# Shaping an antibody against a bacterial DUF5069 protein

The target is a bacterial DUF5069 domain-containing protein, possibly just one domain of it.

Target sequence: MATTYPKSPKEEIKGIMYFPRMLDKIRLHARGELHEDYHKNLGAARTADSACCNFLRVDYAELVERVKQSGSDEEILEWCFEKGRRPNEGDLMIWNGFVSKLGWRDFATPILREAKQKLGIKEPPPTKARPGKWKKRAE

The binder is an antibody Fv, starting as: VH: QVQLVQSGAEVKKPGSSVKVSCKASGYTFSSFPISWVRQAPGQGLEWIGGINHDFDTTNYNAKFQGRVTITVDKSTTTAYMELSSLRSEDTAVYFCARHSIDTPNWYFDVWGQGTTVTVSS VL: DIQMTQSPSSLSASVGDRVTITCKASQSISDLLAWYQQKPGKAPKFLIYAADTLQSGVPDRFSGSGSGTDFTLTISSLQPEDFATYFCQQYLRPLRTFGQGTKLEIK

Backbone model:
Amino acid sequence: MATTYPKSPKEEIKGIMYFPRMLDKIRLHARGELHEDYHKNLGAARTADSACCNFLRVDYAELVERVKQSGSDEEILEWCFEKGRRPNEGDLMIWNGFVSKLGWRDFATPILREAKQKLGIKEPPPTKARPGKWKKRAE
Amino acid sequence: QVQLVQSGAEVKKPGSSVKVSCKASGYTFSSFPISWVRQAPGQGLEWIGGINHDFDTTNYNAKFQGRVTITVDKSTTTAYMELSSLRSEDTAVYFCARHSIDTPNWYFDVWGQGTTVTVSS
Amino acid sequence: DIQMTQSPSSLSASVGDRVTITCKASQSISDLLAWYQQKPGKAPKFLIYAADTLQSGVPDRFSGSGSGTDFTLTISSLQPEDFATYFCQQYLRPLRTFGQGTKLEIK
């Protein structure tokens, strides 16, 4: 069977990096077209998939079922906003910073933590149905 | 198949530089960061640094900061590591290694065959 | 920096033996530990991630366990191709560190 690689993590929709790649992996996997390199990290704890779902406060398994019902990336993202939450501009800055630095730094740098304190920016509270390991921000 | 093929052995004098190449094939090069790891004779493994070329970000072990430069050429799917101001203790086998994908906590799932660099007068 | 310490540094065993190699981290790394096998003159080969999860294609005689600071690699019945050096690696912190290796030799 022919397999392929998903979209770049740099692709974004409504300012959210990585989300198009996460959906592309779900669609490719459902069709048997996702390269095997990606299989072990689909929605798994301590992955970018679980981080993205925690950021939007949605459950990965529910997201997979929603993607299987077809729809554009935008339609599915609006579903995520309804089920979970809508990020503000500060949230997007932090999330996109995390994606661009994946694996190079701890979850937040001292400079970003200090800026968040000075600006009064707070991380959104966790909602139900998150992948378990992200609820404490331990890495 | 996924492969990382490295350039051949190098013999260098102290104070010079070496540039090792790592040609990737069989996967989407831009999606997987690359690290460099070395092994001195009879010694363990030591991480040198890495590059996430999709985002043009690098990170180096502080031990090598200022002497090492890691780059890529996306058109040839080749990563490079250049180590300058060579000393005899830089004699080692240098490996490139591909990161596990889509995780902030990565390990190395594919390794190159290694490049022996010998530094002697 | 997280220091990784392996023991023993070497051991001798016969085909069919069960062996256990340990790896200790200087601070908790949860289960973020990988194991590699390296034969002389060859690159490391990836075996285990998340302390206990075998990479596809790794024989069932290999197993890993542990969490926090204490980890083990077990080979239940040694085969001739298993004589190699084994390394653990933590991947919690960006500065990736390895154990010094355990050389497994034929008796």

Binder residues carry H: for the heavy chain or L: for the light, numbered sequentially along each chain. Unprefixed residues belong to the target.

The site spans helices and loops. It offers basic residues such as Arg21, Lys25, Lys40 and Arg46, acidic Asp37 and Asp106, and nonpolar surfaces at Pro9, Phe98 and Trp104. All structures and outcomes here are computed rather than measured.

Each variant is compared with the parent sequence, the best design so far.

## Variant 1

Are asparagine in place of H:Thr28 and phenylalanine in place of H:Pro104 bad news for binding?

Result: No, predicted binding rises, and both swaps enter the parent sequence.

H:Asn28 rests against Tyr5 as threonine does. H:Phe104 keeps proline's contacts with Thr47, Phe98 and Leu102 and adds Ala48 as the pose shifts. The larger ring plausibly fills this mostly nonpolar patch better, though neither swap is tested alone.

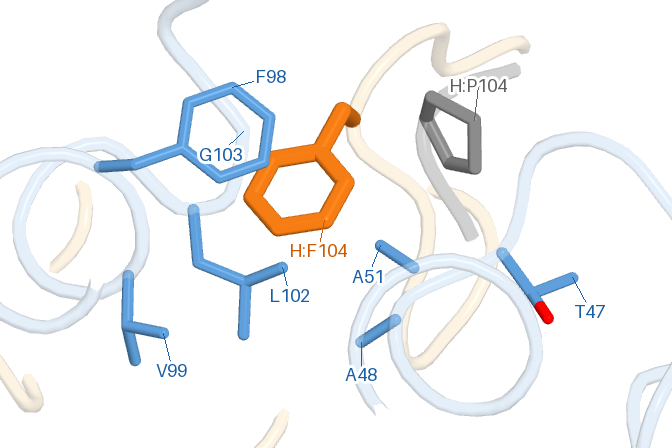
Phenylalanine (orange) in place of H:Pro104 (gray), with target residues including Thr47, Ala48, Phe98 and Leu102 (blue). The close-ups each come from a single predicted structure, whose polar contacts are dashed; the discussion ignores those that don't recur across predictions.

## Variant 2

With asparagine in place of H:Ser31 and isoleucine in place of H:Thr103, would the antibody lose grip?

Result: Yes, its predicted grip loosens greatly, and the parent sequence stays.

H:Ser31 only grazes Arg21 and Tyr38, while H:Thr103 lightly brushes the region around Arg46. The variant cannot be placed reliably on the target, so contacts do not explain the loss.

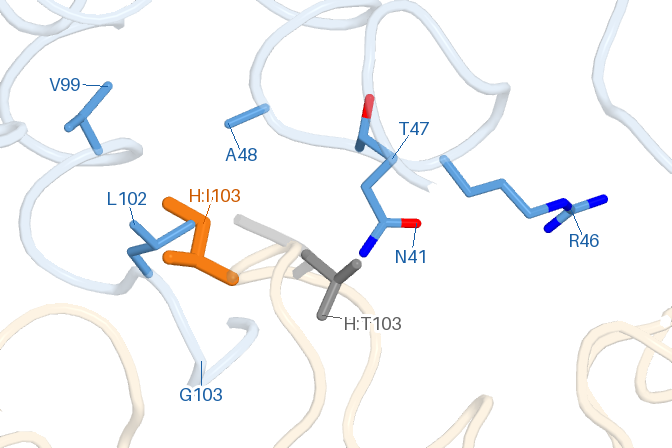
Isoleucine in place of H:Thr103, overlaid on the parent's pose near Asn41, Arg46 and Thr47.

## Variant 3

Do histidine in place of H:Arg98, tryptophan in place of L:Asp31 and aspartate in place of L:Pro94 undermine what the parent sequence does well?

Result: Yes, they undermine predicted binding, and none is kept.

The salt bridges from H:Arg98 to Asp37 and from L:Asp31 to Arg46 disappear. In a shifted pose, histidine finds no lasting partner, tryptophan lies against Glu123 and L:Asp94 merely skims Trp104. Lost charge pairing is a likely cost.

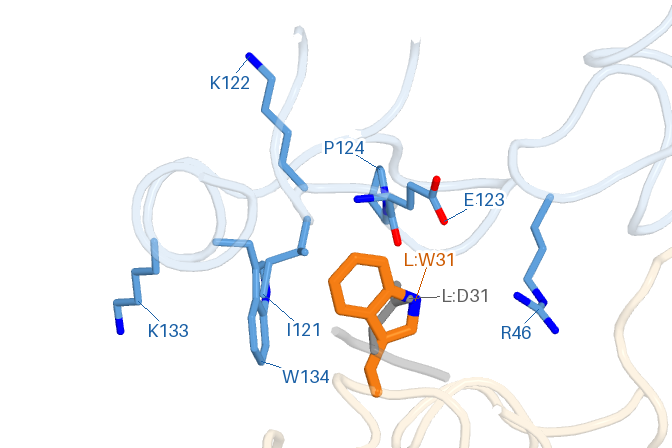
Tryptophan in place of L:Asp31, with Arg46, Ile121 and Glu123.

## Variant 4

Are tryptophan in place of H:Gly50, phenylalanine in place of H:His99 and tryptophan in place of L:Tyr49 bad news for binding?

Result: Yes, predicted binding suffers badly, and the parent sequence stands.

In the parent, H:Gly50 grazes Trp104, H:His99 leans on it, and framework residue L:Tyr49 meets Lys40. Larger rings may crowd these spaces, but with no dependable pose for the variant, that remains a guess.

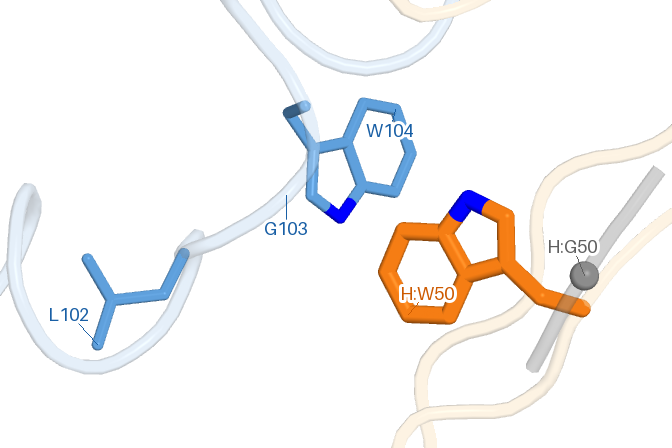
Tryptophan in place of H:Gly50, with Leu102, Gly103 and Trp104.

## Variant 5

With aspartate in place of H:Asn105 and tyrosine in place of L:Leu92, would the antibody lose grip?

Result: No, its predicted grip tightens greatly, and both swaps carry forward.

H:Asn105 hardly reaches Arg46, whereas the similarly sized but charged aspartate forms a salt bridge. L:Leu92 has no stable contact, but tyrosine lies against Phe107, Ala108 and Lys116, hydrogen bonding to Lys116 and the Phe107 backbone. The pose shifts, and H:Thr103 and H:Phe104 hydrogen bond to the Arg46 backbone. Either swap, or both, could drive the gain.

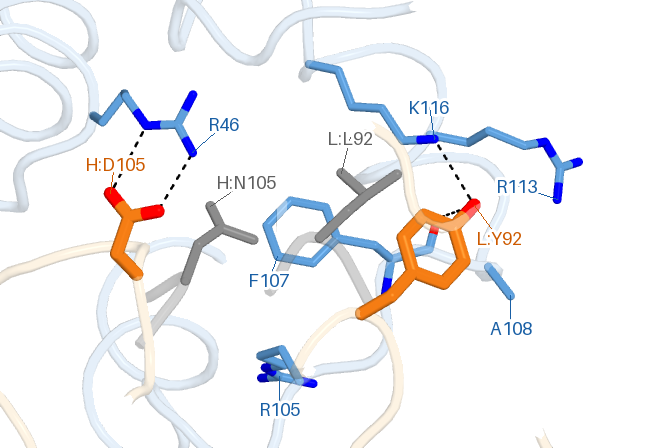
Tyrosine in place of L:Leu92 and aspartate in place of H:Asn105, with Arg46, Phe107 and Lys116.

## Variant 6

Do aspartate in place of H:Ser31 and serine in place of L:Leu95 undermine the parent sequence?

Result: No, predicted binding roughly keeps pace, and the parent sequence is retained.

H:Asp31 turns serine's glancing contacts into a salt bridge with Arg21 and a hydrogen bond and packing with Tyr38. Neither residue at L:95 steadily engages the target, and H:Trp106 loses Leu102. The new contacts bring no clear net benefit.

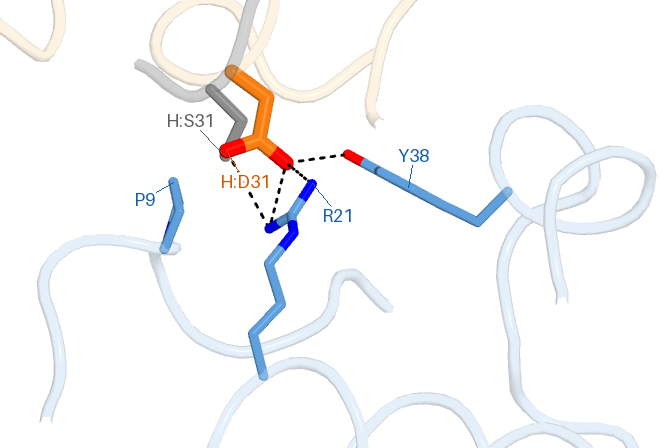
Aspartate in place of H:Ser31, with Pro9, Arg21 and Tyr38.

## Variant 7

Are aspartate in place of H:Ser31, valine in place of H:Pro33 and phenylalanine in place of L:Leu32 bad news for binding?

Result: No, good news: predicted binding rises, and all three join the parent sequence.

H:Asp31 again engages Arg21 and Tyr38. H:Val33 settles against Gly103 and Trp104, where proline only skims the tryptophan. L:Phe32 trades leucine's Phe107 and Ile121 contacts for Arg46 and Arg105, whose flat, positive groups can suit an aromatic ring. Since H:Asp31 brings no clear gain in variant 6, the other swaps may matter more.

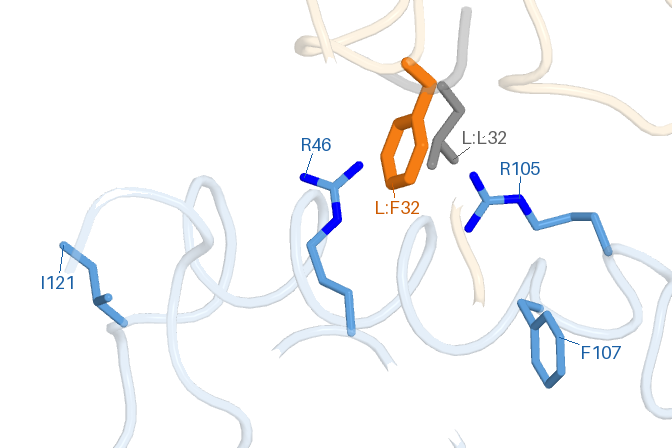
Phenylalanine in place of L:Leu32, with Arg46, Arg105, Phe107 and Ile121.

## Variant 8

With threonine in place of H:His99 and glutamate in place of H:Thr103, would the antibody lose grip?

Result: Yes, its modelled grip loosens, and both swaps are dropped.

H:His99 hydrogen bonds to the Gly103 backbone, and H:Thr103 to the Arg46 backbone. Neither replacement preserves this, and glutamate only brushes Lys40, Arg46 and their neighbours. Nearby opposite charges apparently cannot substitute for well-placed hydrogen bonds.

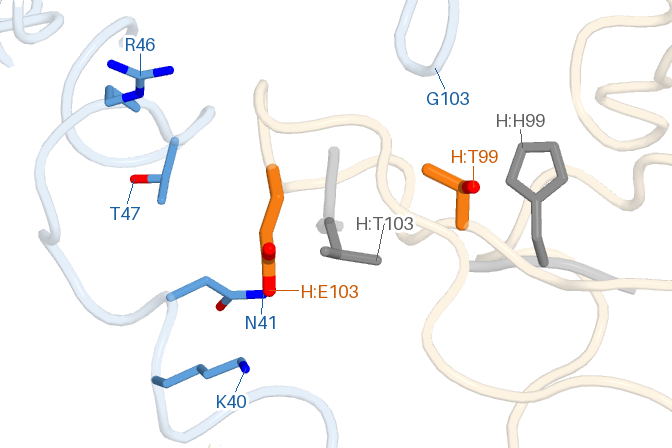
Glutamate in place of H:Thr103 and threonine in place of H:His99, with Lys40, Arg46 and Gly103.

## Variant 9

Do serine in place of H:Gly26 and phenylalanine in place of H:Tyr27 undermine the parent sequence?

Result: No, computed binding stays about level, and the parent sequence remains.

H:26 hydrogen bonds to His35 either way. H:Phe27 replaces tyrosine's faint contacts with a hydrogen bond to Tyr5. These bonds use the binder's backbone, which may explain why the side chains matter little.

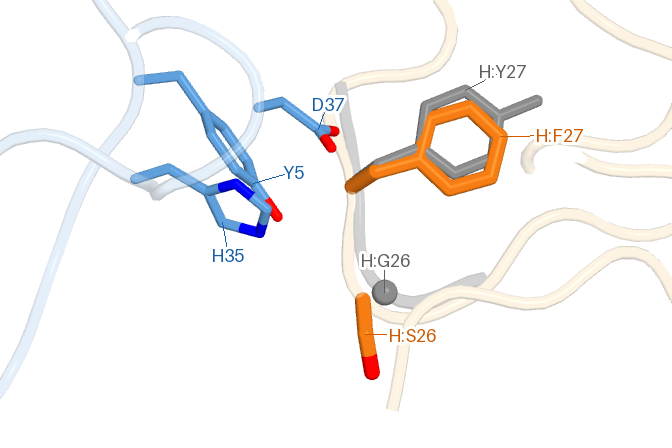
Phenylalanine in place of H:Tyr27 and serine in place of H:Gly26, with Tyr5, His35 and Asp37.

## Variant 10

Are methionine in place of H:Asp54 and histidine in place of H:Trp106 bad news for binding?

Result: No, predicted binding improves, and this becomes the parent sequence.

H:Met54 gives up aspartate's salt bridge to Lys10 but keeps the backbone hydrogen bond and lies along Pro9 and Lys10. The smaller H:His106 retains Gly103 and Trp104 while releasing Arg105, which L:Tyr92 now rests against. Exposed salt bridges often contribute little, so nonpolar contact may be a good trade, though the swaps' effects cannot be separated.

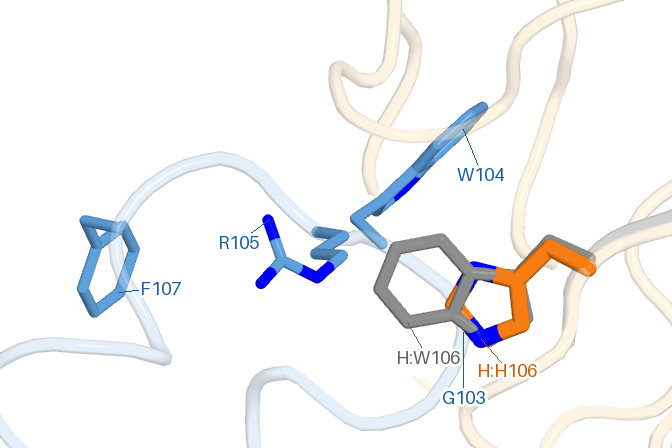
Histidine in place of H:Trp106, with Gly103, Trp104 and Arg105.

## Variant 11

With serine in place of H:Asn52 and phenylalanine in place of L:Tyr92, would the antibody lose grip?

Result: No, its predicted grip stays about the same, and neither swap is adopted.

Serine loses asparagine's hydrogen bond to the Leu102 backbone and most of its Trp104 contact, while H:His106 gains a possibly compensating bond to the Gly103 backbone. L:Phe92 meets Arg105 just as tyrosine does, suggesting the hydroxyl is dispensable in this pose.

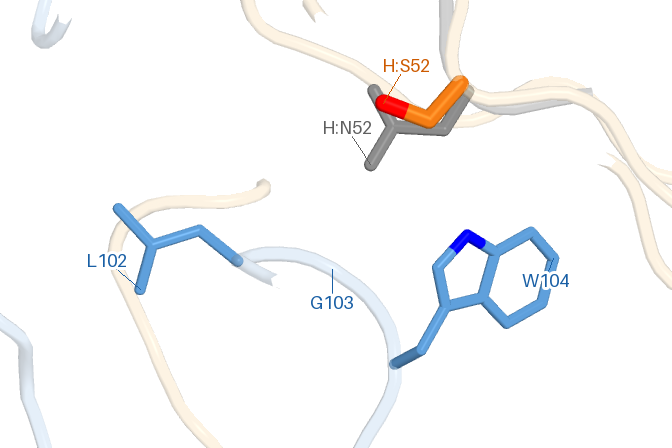
Serine in place of H:Asn52, with Leu102, Gly103 and Trp104.

## Variant 12

Do phenylalanine in place of H:Asp31 and isoleucine in place of H:Phe55 undermine the parent sequence?

Result: Yes, they weaken predicted binding and are discarded.

H:Phe31 touches Pro6, Lys25, Leu34 and Tyr38 but forfeits the Arg21 salt bridge and Tyr38 hydrogen bond. As the pose shifts, H:Ile55 keeps Pro9 and Lys10 but exchanges Val99 and Ser100 for Lys101 and Leu102. Lost polar pairing or a poorer fit at H:55 could be responsible.

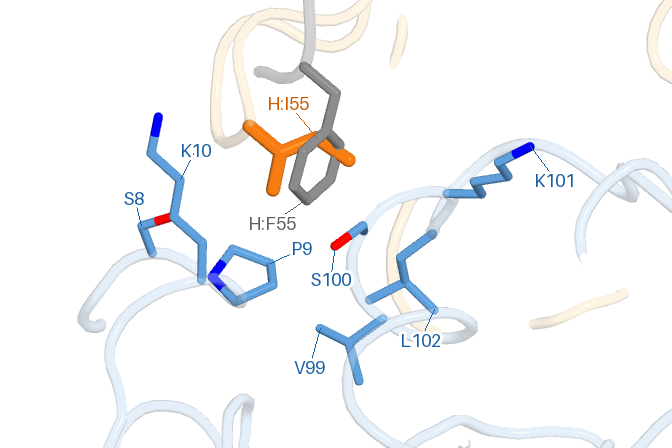
Isoleucine in place of H:Phe55, with Pro9, Lys10 and Val99 through Leu102.

## Variant 13

Are threonine in place of H:Asn28 and alanine in place of L:Pro94 bad news for binding?

Result: Yes, predicted binding suffers, so the parent sequence holds.

H:28 contacts Tyr5 either way. L:Pro94 lies against Trp104, Arg105 and Asp106, whereas alanine rests only on Trp104, adding a backbone hydrogen bond to Asp106. Losing proline's bulk or rigidity may hurt, but the H:28 reversal could also contribute.

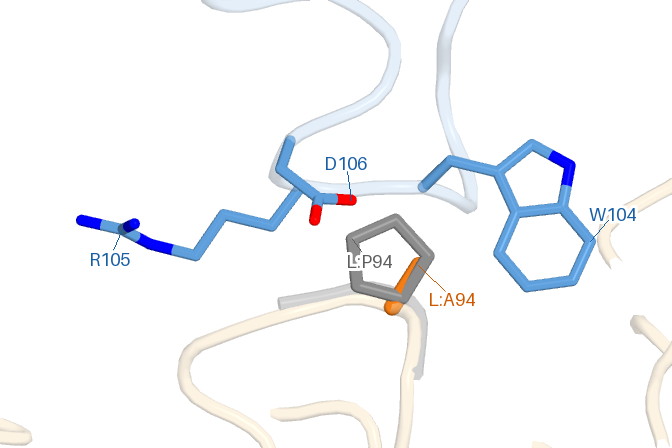
Alanine in place of L:Pro94, with Trp104, Arg105 and Asp106.

## Variant 14

With serine in place of H:Asp102 and phenylalanine in place of L:Ser30, would the antibody lose grip?

Result: Yes, its expected grip loosens, and neither swap is kept.

H:Ser102 retains the backbone bond with Ala48 and hydrogen bonds to Arg21, but cannot reproduce aspartate's salt bridges with Arg21 and Lys25. L:Ser30 scarcely meets Pro126, and phenylalanine finds no steady partner. The missing charge seems the likelier cause.

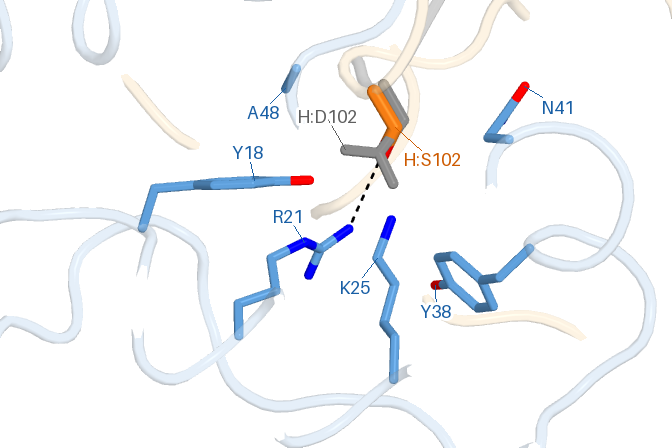
Serine in place of H:Asp102, with Arg21, Lys25 and Ala48.

## Variant 15

Do glutamate in place of L:Gln55 and isoleucine in place of L:Pro94 undermine the parent sequence?

Result: No, predicted binding roughly keeps pace, leaving the parent sequence unchanged.

L:Glu55 converts a hydrogen bond with Lys40 into a salt bridge. L:Ile94 keeps only Trp104 among proline's partners, while L:Phe32 and L:Tyr92 move their packing from Arg105 to Phe107. Gains and losses may cancel.

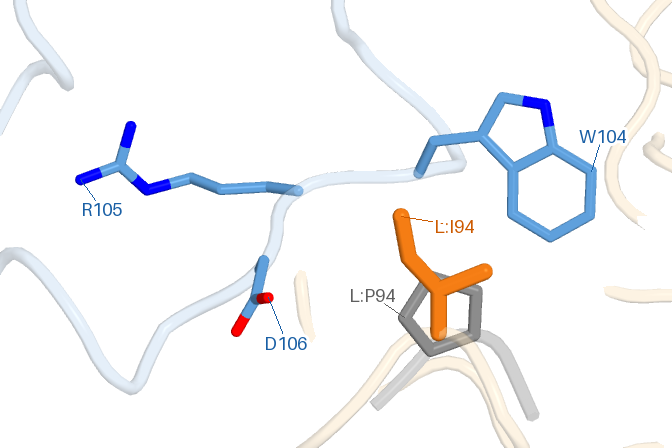
Isoleucine in place of L:Pro94, with Trp104, Arg105 and Asp106.

## Variant 16

Are glycine in place of H:Asp105 and leucine in place of L:Arg93 bad news for binding?

Result: Yes, predicted binding falls, and the parent sequence stays.

Leucine removes a positive charge close to Arg105 and only grazes Asp106. Glycine gains a backbone hydrogen bond with Arg105 but surrenders the Arg46 salt bridge, and H:Thr103 also loses its bond to Arg46. These losses probably outweigh any relief from repulsion.

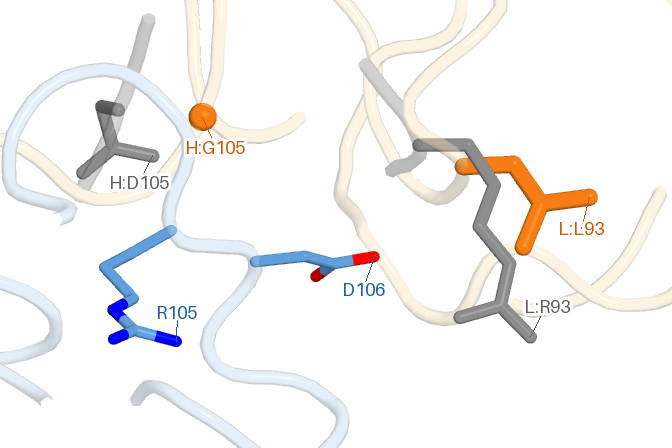
Leucine in place of L:Arg93 and glycine in place of H:Asp105, with the parent overlaid on the variant's pose near Arg105 and Asp106.

## The resulting design

Variant 10 is the overall best, combining its swaps with those of variants 1, 5 and 7. It is predicted to bind far better than the starting design, through a confidently modelled interface.

Final sequence: VH: QVQLVQSGAEVKKPGSSVKVSCKASGYNFSDFVISWVRQAPGQGLEWIGGINHMFDTTNYNAKFQGRVTITVDKSTTTAYMELSSLRSEDTAVYFCARHSIDTFDHYFDVWGQGTTVTVSS VL: DIQMTQSPSSLSASVGDRVTITCKASQSISDFLAWYQQKPGKAPKFLIYAADTLQSGVPDRFSGSGSGTDFTLTISSLQPEDFATYFCQQYYRPLRTFGQGTKLEIK

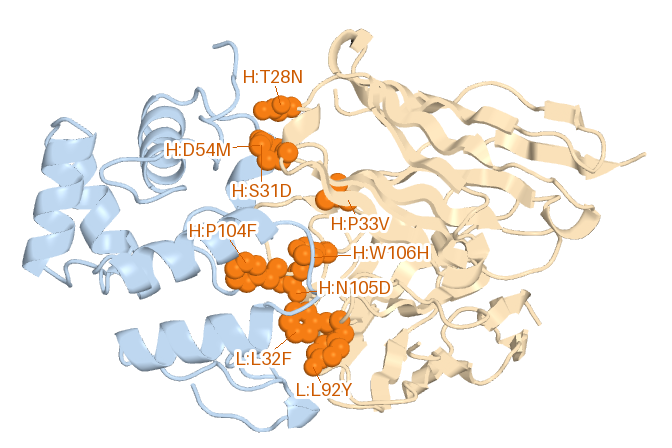
The whole final complex, with the target pale blue, the binder pale orange and side chains that differ from the start as orange spheres.

## What does this target want from a binder?

Because the swaps come in groups, lessons about single positions are inferences.

The predictions favor matched charges: aspartate at H:102 for Arg21 and Lys25, aspartates at H:105 and L:31 for Arg46, and arginine at H:98 for Asp37. Aspartate at H:31 also suits Arg21, though its own benefit is uncertain.

They also favor fitted nonpolar contacts: phenylalanine at H:104 against Ala48 and Phe98, methionine at H:54 and phenylalanine at H:55 along Pro9 and Lys10, and aromatic rings at L:32 and L:92 beside Arg105. H:Val33, H:His106 and L:Pro94 surround Trp104, while H:His99 and H:Thr103 supply hydrogen bonds to the target's backbone.

The modelled interface tolerates the conservative swaps tried at H:26, H:27, H:52 and L:55. The predictions argue against removing the matched charges, adding bulk at H:50 and H:99 beside Trp104, or replacing H:Thr103 with isoleucine or glutamate.